# Designing a minibinder against AseR

The target is the HTH-type transcriptional repressor AseR from Anaerohalosphaera lusitana.

Target sequence: MLRALGDEGRVRVVLALAEHGELCACQIVELVGLAGSTVSKHLSVLKNAGLVERRKKGRWIHYSFSCGEYGSIVMGYLKHWLDEDEQIVADREKMNEILREDPEIVCRRQKRN

Starting binder: SSLSAAEFARLSRVVRFASRLIQRLRSAGVSREDAVDALRAFLEQAGDDDIEKLDASGVKNPKAAEIYRENIEEFRRE

A model of the two together, with the target as the first chain:
């Protein structure tokens, strides 16, 4: 269950979702810079661990931060501990840039190759 | 790396300890409220750099405190 947080990429993904509440899968791929299939596997692990929920909104898949009581407690600790981490700060800045585009534009660009 | 190797290693140890603690507390039939109390006590202590200073002083339920001490001992042997 909390083993889903034993991967750096998954920690980065879940913290971004906790910060913004909901993101499309394309925005998550853009943020972490990994292959879409790898990000899809990370999101599946996080969903099965009860940290995120998946929703299809029109054509595109979205993920929202959602966790139980134990997860919420651990995530509060992680957020506090990593608030000044260089990678997490960089992720926050990059996500601000990504959010300036309509999610549909980001998703279409990735689908095009 | 994206996170420093030392920070990630510490994070991994914290998460592994918390997961094992919750699992043991639930298996022993400790109430949800007392399990949450023990988890919070751990996370408050784990904010320090020295995990060797863990103790059960913040854990009020006697059974949970016993399980917490066992978890500390096993964790230190790793």
């Amino acid at each position: 269950m909390l083993r889903a947080l034993g991967d750096e990429g998954r920690v980065r993904v879940v913290l971004a979702l906790a910060e913004h509440g909901e993101l499309c899968a394309c925005q998550i791929v853009e943020l972490v810079g990994l292959a879409g299939s790898t990000v899809s596997k990370h999101l599946s692990v996080l969903k099965n661990a009860g940290l995120v929920e998946r929703r299809k909104k029109g054509r595109w898949i979205h993920y929202s931060f959602s966790c139980g009581e134990y997860g919420s407690i651990v995530m509060g600790y992680l957020k506090h501990w990593l608030d000044e981490d260089e990678q997490i700060v960089a992720d926050r800045e990059k996500m601000n840039e990504i959010l300036r585009e309509d999610p549909e534009i980001v998703c279409r660009r990735q689908k095009r190759n | 790396s994206s996170l420093s190797a030392a920070e990630f290693a510490r994070l991994s140890r914290v998460v592994r300890f918390a997961s094992r603690l919750i699992q043991r507390l639930r298996s022993a039939g400790v109430s949800r409220e007392d399990a949450v109390d023990a988890l919070r006590a751990f996370l408050e202590q784990a904010g320090d750099d020295d995990i060797e200073k863990l103790d059960a002083s913040g854990v009020k339920n006697p059974k949970a405190a016993e399980i917490y001490r066992e978890n500390i001992e096993e964790f230190r042997r790793e």

Nothing here is measured; every structure and every outcome is a computed prediction.

1. The starting binder is our template, the best design so far. It cannot be placed reliably on the target, so its contacts are unknown. Do F8H and I22Y in helix 1, with A46G in helix 2, improve complementarity at the interface? Result: No, predicted binding worsens. The variant also lacks a reliable placement, so contacts cannot tell us why.

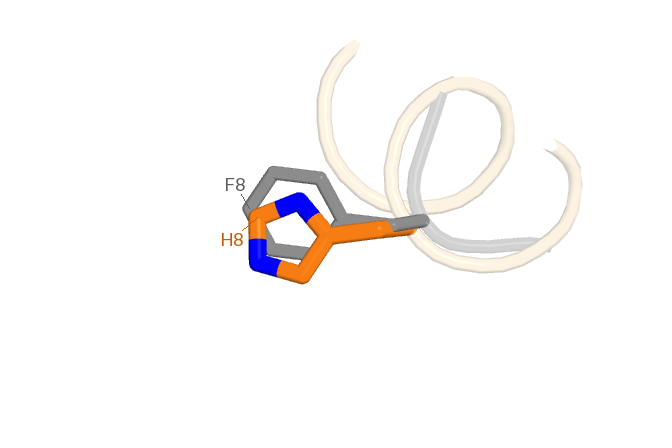
F8H, with the old binder overlaid on the new pose, in the close-up colours of gray for the old side chain, orange for the new and blue for target residues, though none is near enough to appear here. Throughout, dashed lines are the polar contacts of just the one model drawn; the text goes by what most predictions agree on, which may be fewer bonds.

2. L43S and A46G both alter helix 2, at residues with no known partners. What is your verdict: a help, a hindrance, or neither? Result: A predicted hindrance. The binding mode remains uncertain. Serine and glycine favor helices less than the residues they replace, which may contribute.

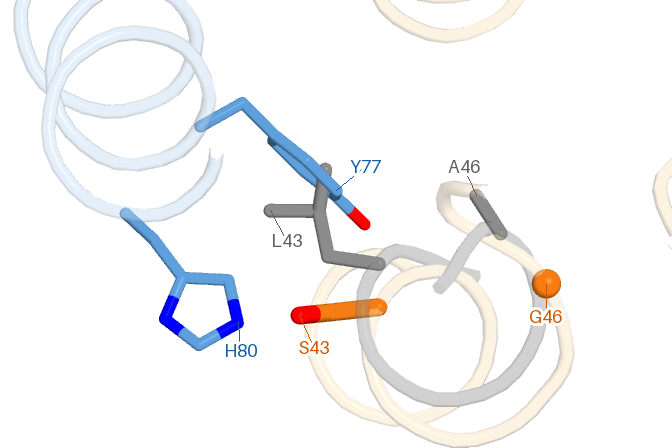
L43S and A46G with target Y77 and H80, the old binder overlaid on the new pose.

3. Take A18T in helix 1 and L39M in helix 2, again without contacts to guide us. Does this variant bind more tightly than the template? Result: No; modelled binding is weaker. With no trustworthy arrangement of the two proteins, the cause stays open.

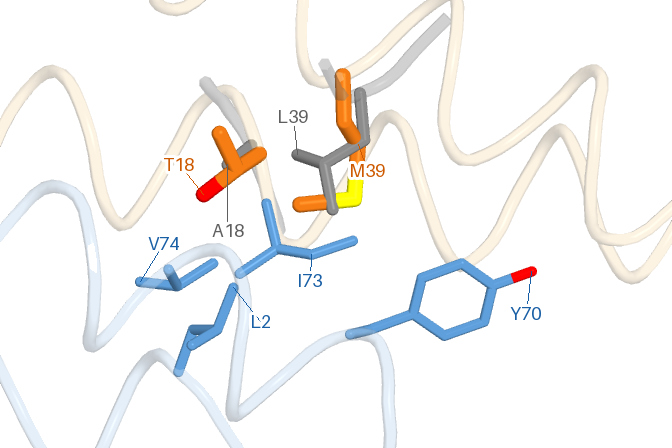
L39M and A18T with target L2, Y70, I73 and V74.

4. E7R reverses the charge of a helix 1 glutamate whose contacts are unknown. Would you say it tends to improve or spoil binding? Result: It improves predicted binding greatly, and this variant becomes the template. The binder now adopts a defined position, with R7 forming a salt bridge to target D85. Replacing a likely repulsion with an attraction plausibly anchors the helix.

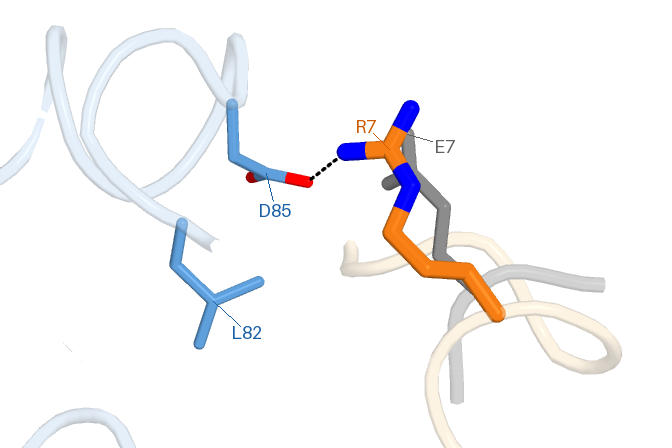
E7R with target L82 and D85.

5. Binder L11, in helix 1, rests against target W81 and L82. What does L11S do to affinity? Result: It lowers predicted affinity. Serine only grazes target Y77, L78, W81 and L82. Binder V14 and L43 lose contact with W81, although R7 and R10 gain it. A small polar residue probably leaves this hydrophobic patch underfilled.

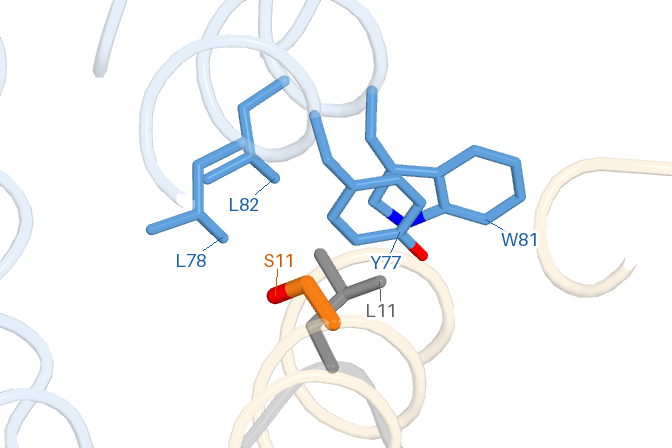
L11S with target Y77, L78, W81 and L82.

6. In helix 1, binder L3 touches target E8, D85 and I88, with a backbone hydrogen bond to E8, while binder S19 meets target L2. In helix 2, L39 lies against target Y70, I73 and V74. So, L3K, S19N and L39P: good idea or bad idea? Result: Bad idea; computed binding drops sharply. The binder shifts, K3 finds no lasting partner, N19 keeps target L2, and P39 retains only Y70. New hydrogen bonds to target D85 and E86 apparently cannot compensate. Proline may distort helix 2, but the mutations are not tested separately.

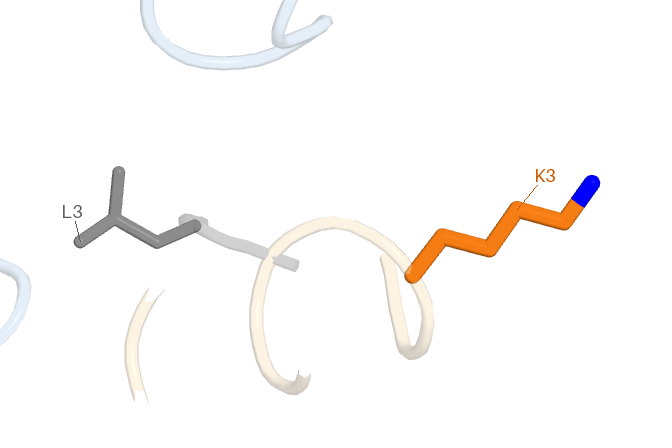
L3K, the old binder overlaid on the new pose, with no target residue near enough to draw.

7. L39V changes only the leucine that meets target Y70, I73 and V74. Does it improve complementarity? Result: No, predicted binding is far worse. Valine reaches only Y70, and binder L11, V15 and L43 lose contacts too. Being hydrophobic seems insufficient here: leucine's reach, and perhaps its preference for helices, appear to matter.

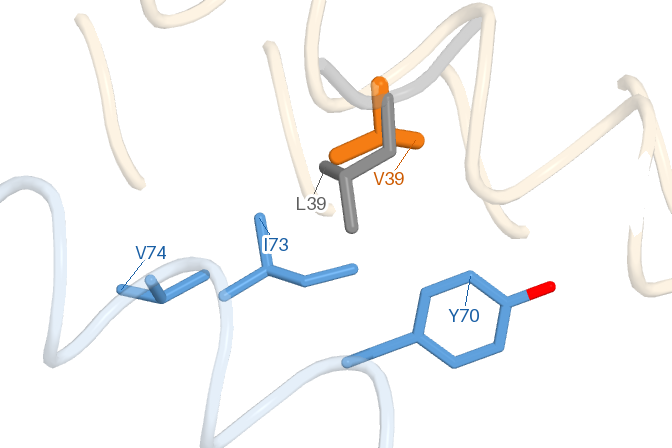
L39V with target Y70, I73 and V74.

8. L11E puts an acid in place of the leucine touching target W81 and L82. Your verdict: a help, a hindrance, or neither? Result: A major hindrance, by prediction. The binder can no longer be positioned with confidence. Burying a charge against these nonpolar side chains is probably costly.

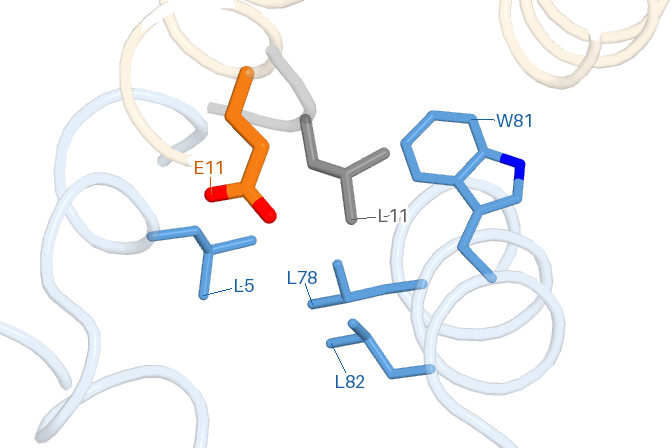
L11E with target L5, L78, W81 and L82.

9. Binder F8 contacts target G6, D7, E8 and V11, while G47 in helix 2 just brushes target W81. With F8M and G47F, does the variant bind more tightly than the template? Result: Yes, it is predicted to, and it becomes the template. M8 keeps G6, D7 and E8, and binder L11 picks up target V11. F47 settles against W81, as do binder R7 and R10. Better coverage of that tryptophan is a plausible cause, though either mutation could contribute.

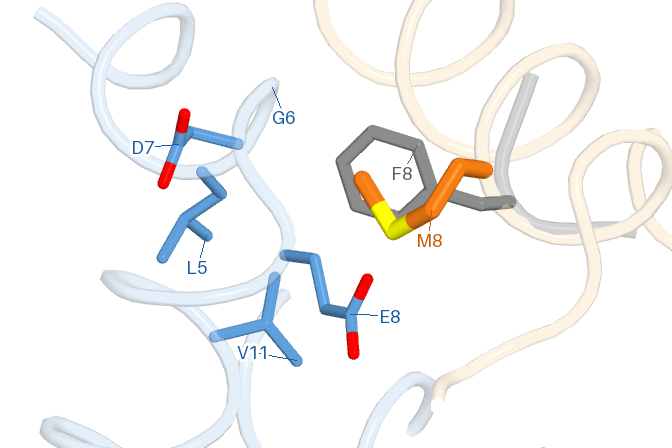
F8M with target L5, G6, D7, E8 and V11.

10. In helix 2, A35 touches target Y70 and R40 touches target I73. Would you expect A35P with R40V to improve or spoil binding? Result: The pair badly spoils modelled binding. P35 only skims Y70, V40 scarcely reaches I73 and Y77, and binder V36 loses I73. Proline may disrupt the helix, while valine lacks arginine's long stem for packing.

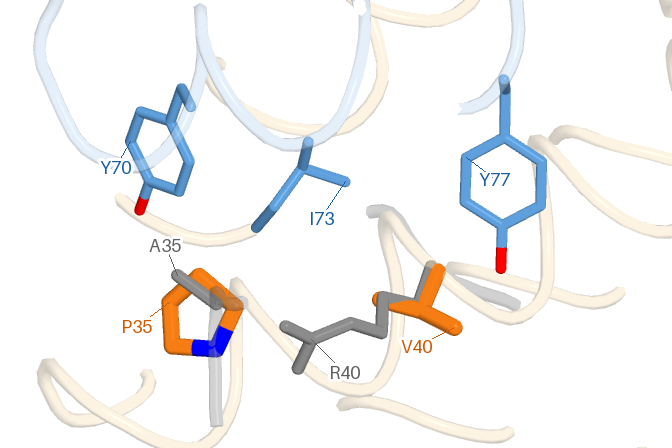
R40V and A35P with target Y70, I73 and Y77.

11. Binder L3 now contacts target E8, V11, D85 and I88, and binder F47 covers target W81. What do L3M and F47Q do to affinity? Result: They lower predicted affinity greatly. M3 has no stable contact, Q47 lies against target Y77 instead of W81, and binder E44 loses its hydrogen bond to Y77. A polar side chain may suit position 47 poorly, but the losses at position 3 could matter as much.

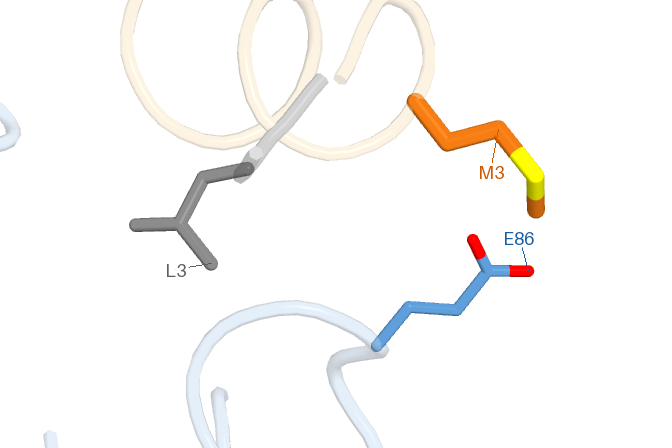
L3M with target E86, the old binder overlaid on the new pose.

12. Binder M8 sits against target G6, D7 and E8, and binder L11 against target V11 and L78. M8R with L11V: good idea or bad idea? Result: Bad idea; predicted binding drops. R8 forms salt bridges with target E8 and D85, but binder R7 loses its own bridge to D85. The new valine meets target W81 and L82 instead of leucine's partners. The arginines may compete, and valine may fill the patch less well.

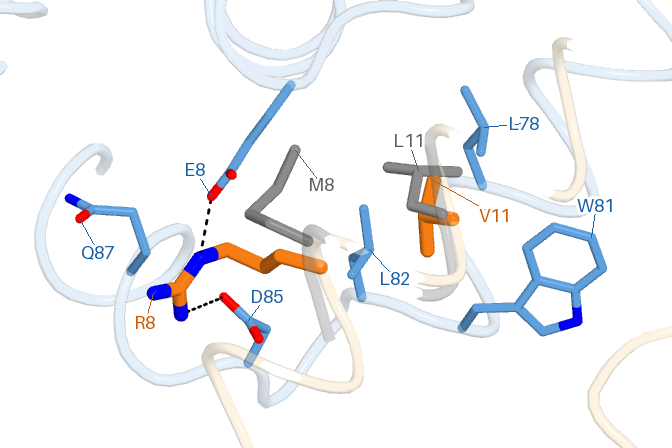
M8R and L11V with target E8, L78, W81, L82, D85 and Q87, the old binder overlaid on the new pose.

13. Binder S4, early in helix 1, has no consistent partner, and F47 rests on target W81. Do S4H and F47L improve complementarity? Result: Yes, computed binding improves, and both enter the template. H4 hydrogen-bonds to target E8 and D85 and touches E86 and Q87. L47 stays on W81 and adds a backbone hydrogen bond to it. Histidine seems well suited to spanning the acidic patch, though the credit cannot be divided.

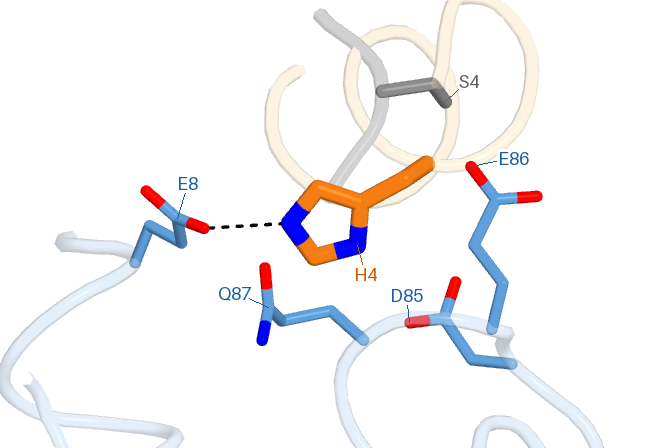
S4H with target E8, D85, E86 and Q87.

14. Binder E44, in helix 2, leans on target Y77 and hydrogen-bonds to it. Is E44D a help, a hindrance, or neither? Result: Neither, really; predicted binding is about the same, and the template stays. Aspartate keeps both interactions, suggesting that either acid can reach the tyrosine.

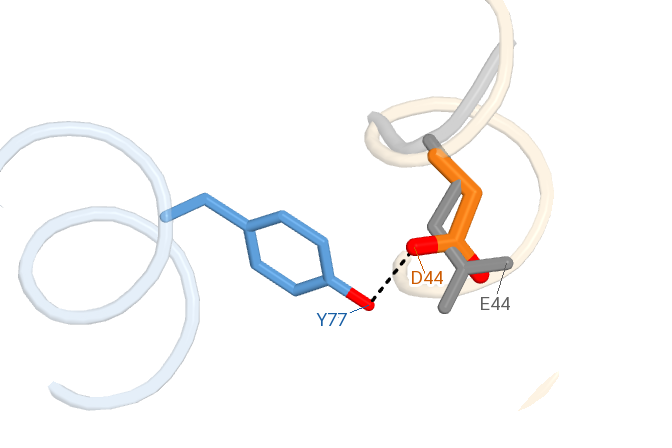
E44D with target Y77.

15. Along helix 2, R32 forms a salt bridge with target E69, V36 touches target E69, Y70 and I73, and E44 bonds to target Y77. With R32Q, V36K and E44D, does the variant bind more tightly than the template? Result: Yes, modelled binding is tighter, and all three are carried forward. K36 takes over the salt bridge while lying along Y70 and I73. Q32 hydrogen-bonds to E69, and D44 keeps Y77. Since E44D alone changes little, the other two probably supply the gain, despite binder E33 now sitting near the like-charged E69.

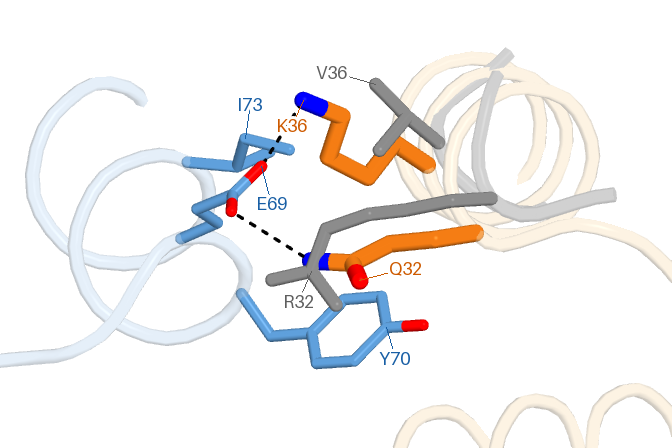
V36K and R32Q with target E69, Y70 and I73.

16. In helix 1, binder L11 contacts target V11, L78 and W81, and binder V15 contacts target L2 and L5. Would you say L11R with V15L tends to improve or spoil binding? Result: It severely spoils predicted binding. R11 touches target W81 and L82 and hydrogen-bonds to the W81 backbone, while L15 meets target L5, L78 and W81. Binder H4, however, loses its packing against target E8 and D85. Added charge and bulk in the hydrophobic centre may unsettle the start of the helix.

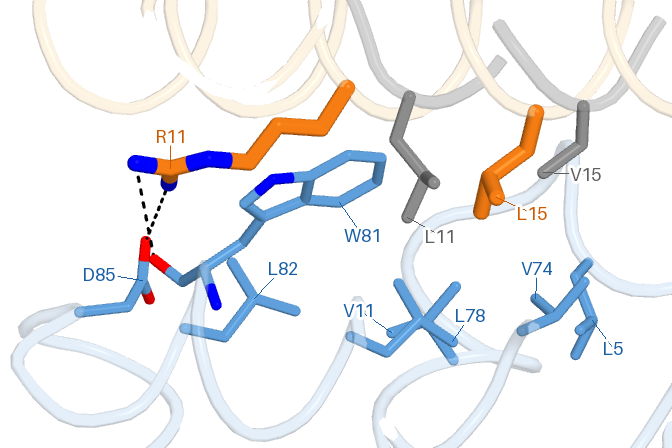
L11R and V15L with target L5, V11, V74, L78, W81, L82 and D85.

The best design is variant 15, which carries S4H, E7R, F8M, R32Q, V36K, E44D and G47L. Its interface is modelled with confidence, and its predicted binding is far better than that of the starting binder.

Final sequence: SSLHAARMARLSRVVRFASRLIQRLRSAGVSQEDAKDALRAFLDQALDDDIEKLDASGVKNPKAAEIYRENIEEFRRE

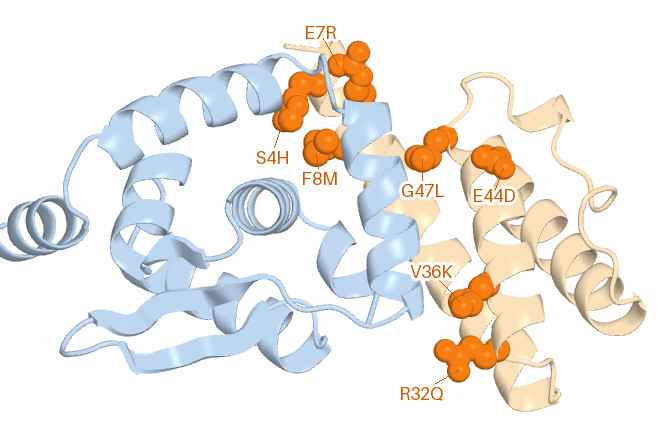
The final complex, with the target pale blue, the binder pale orange and side chains that differ from the start as orange spheres.

What, then, does this target want? The predictions favor a hydrophobic centre: leucine at binder position 11 against target V11, L78 and W81, and leucine at 39 against target Y70, I73 and V74. Nonpolar residues at 8, 15, 43 and 47 extend this surface, with leucine at 47 covering target Y77 and W81.

At the edges, the predictions favor positive charges and hydrogen-bond donors facing the target's acids. Arginine at 7, paired with target D85, has the clearest support. Histidine at 4 beside target E8 and D85, and glutamine at 32 with lysine at 36 beside target E69, are supported only in combinations. Either acid serves at 44.

The predictions argue against shortening the leucines at 11 and 39, or making position 11 polar or charged. With less certainty, because other mutations accompany them, they also disfavor proline within helix 2, glutamine at 47 and a second arginine competing for target D85.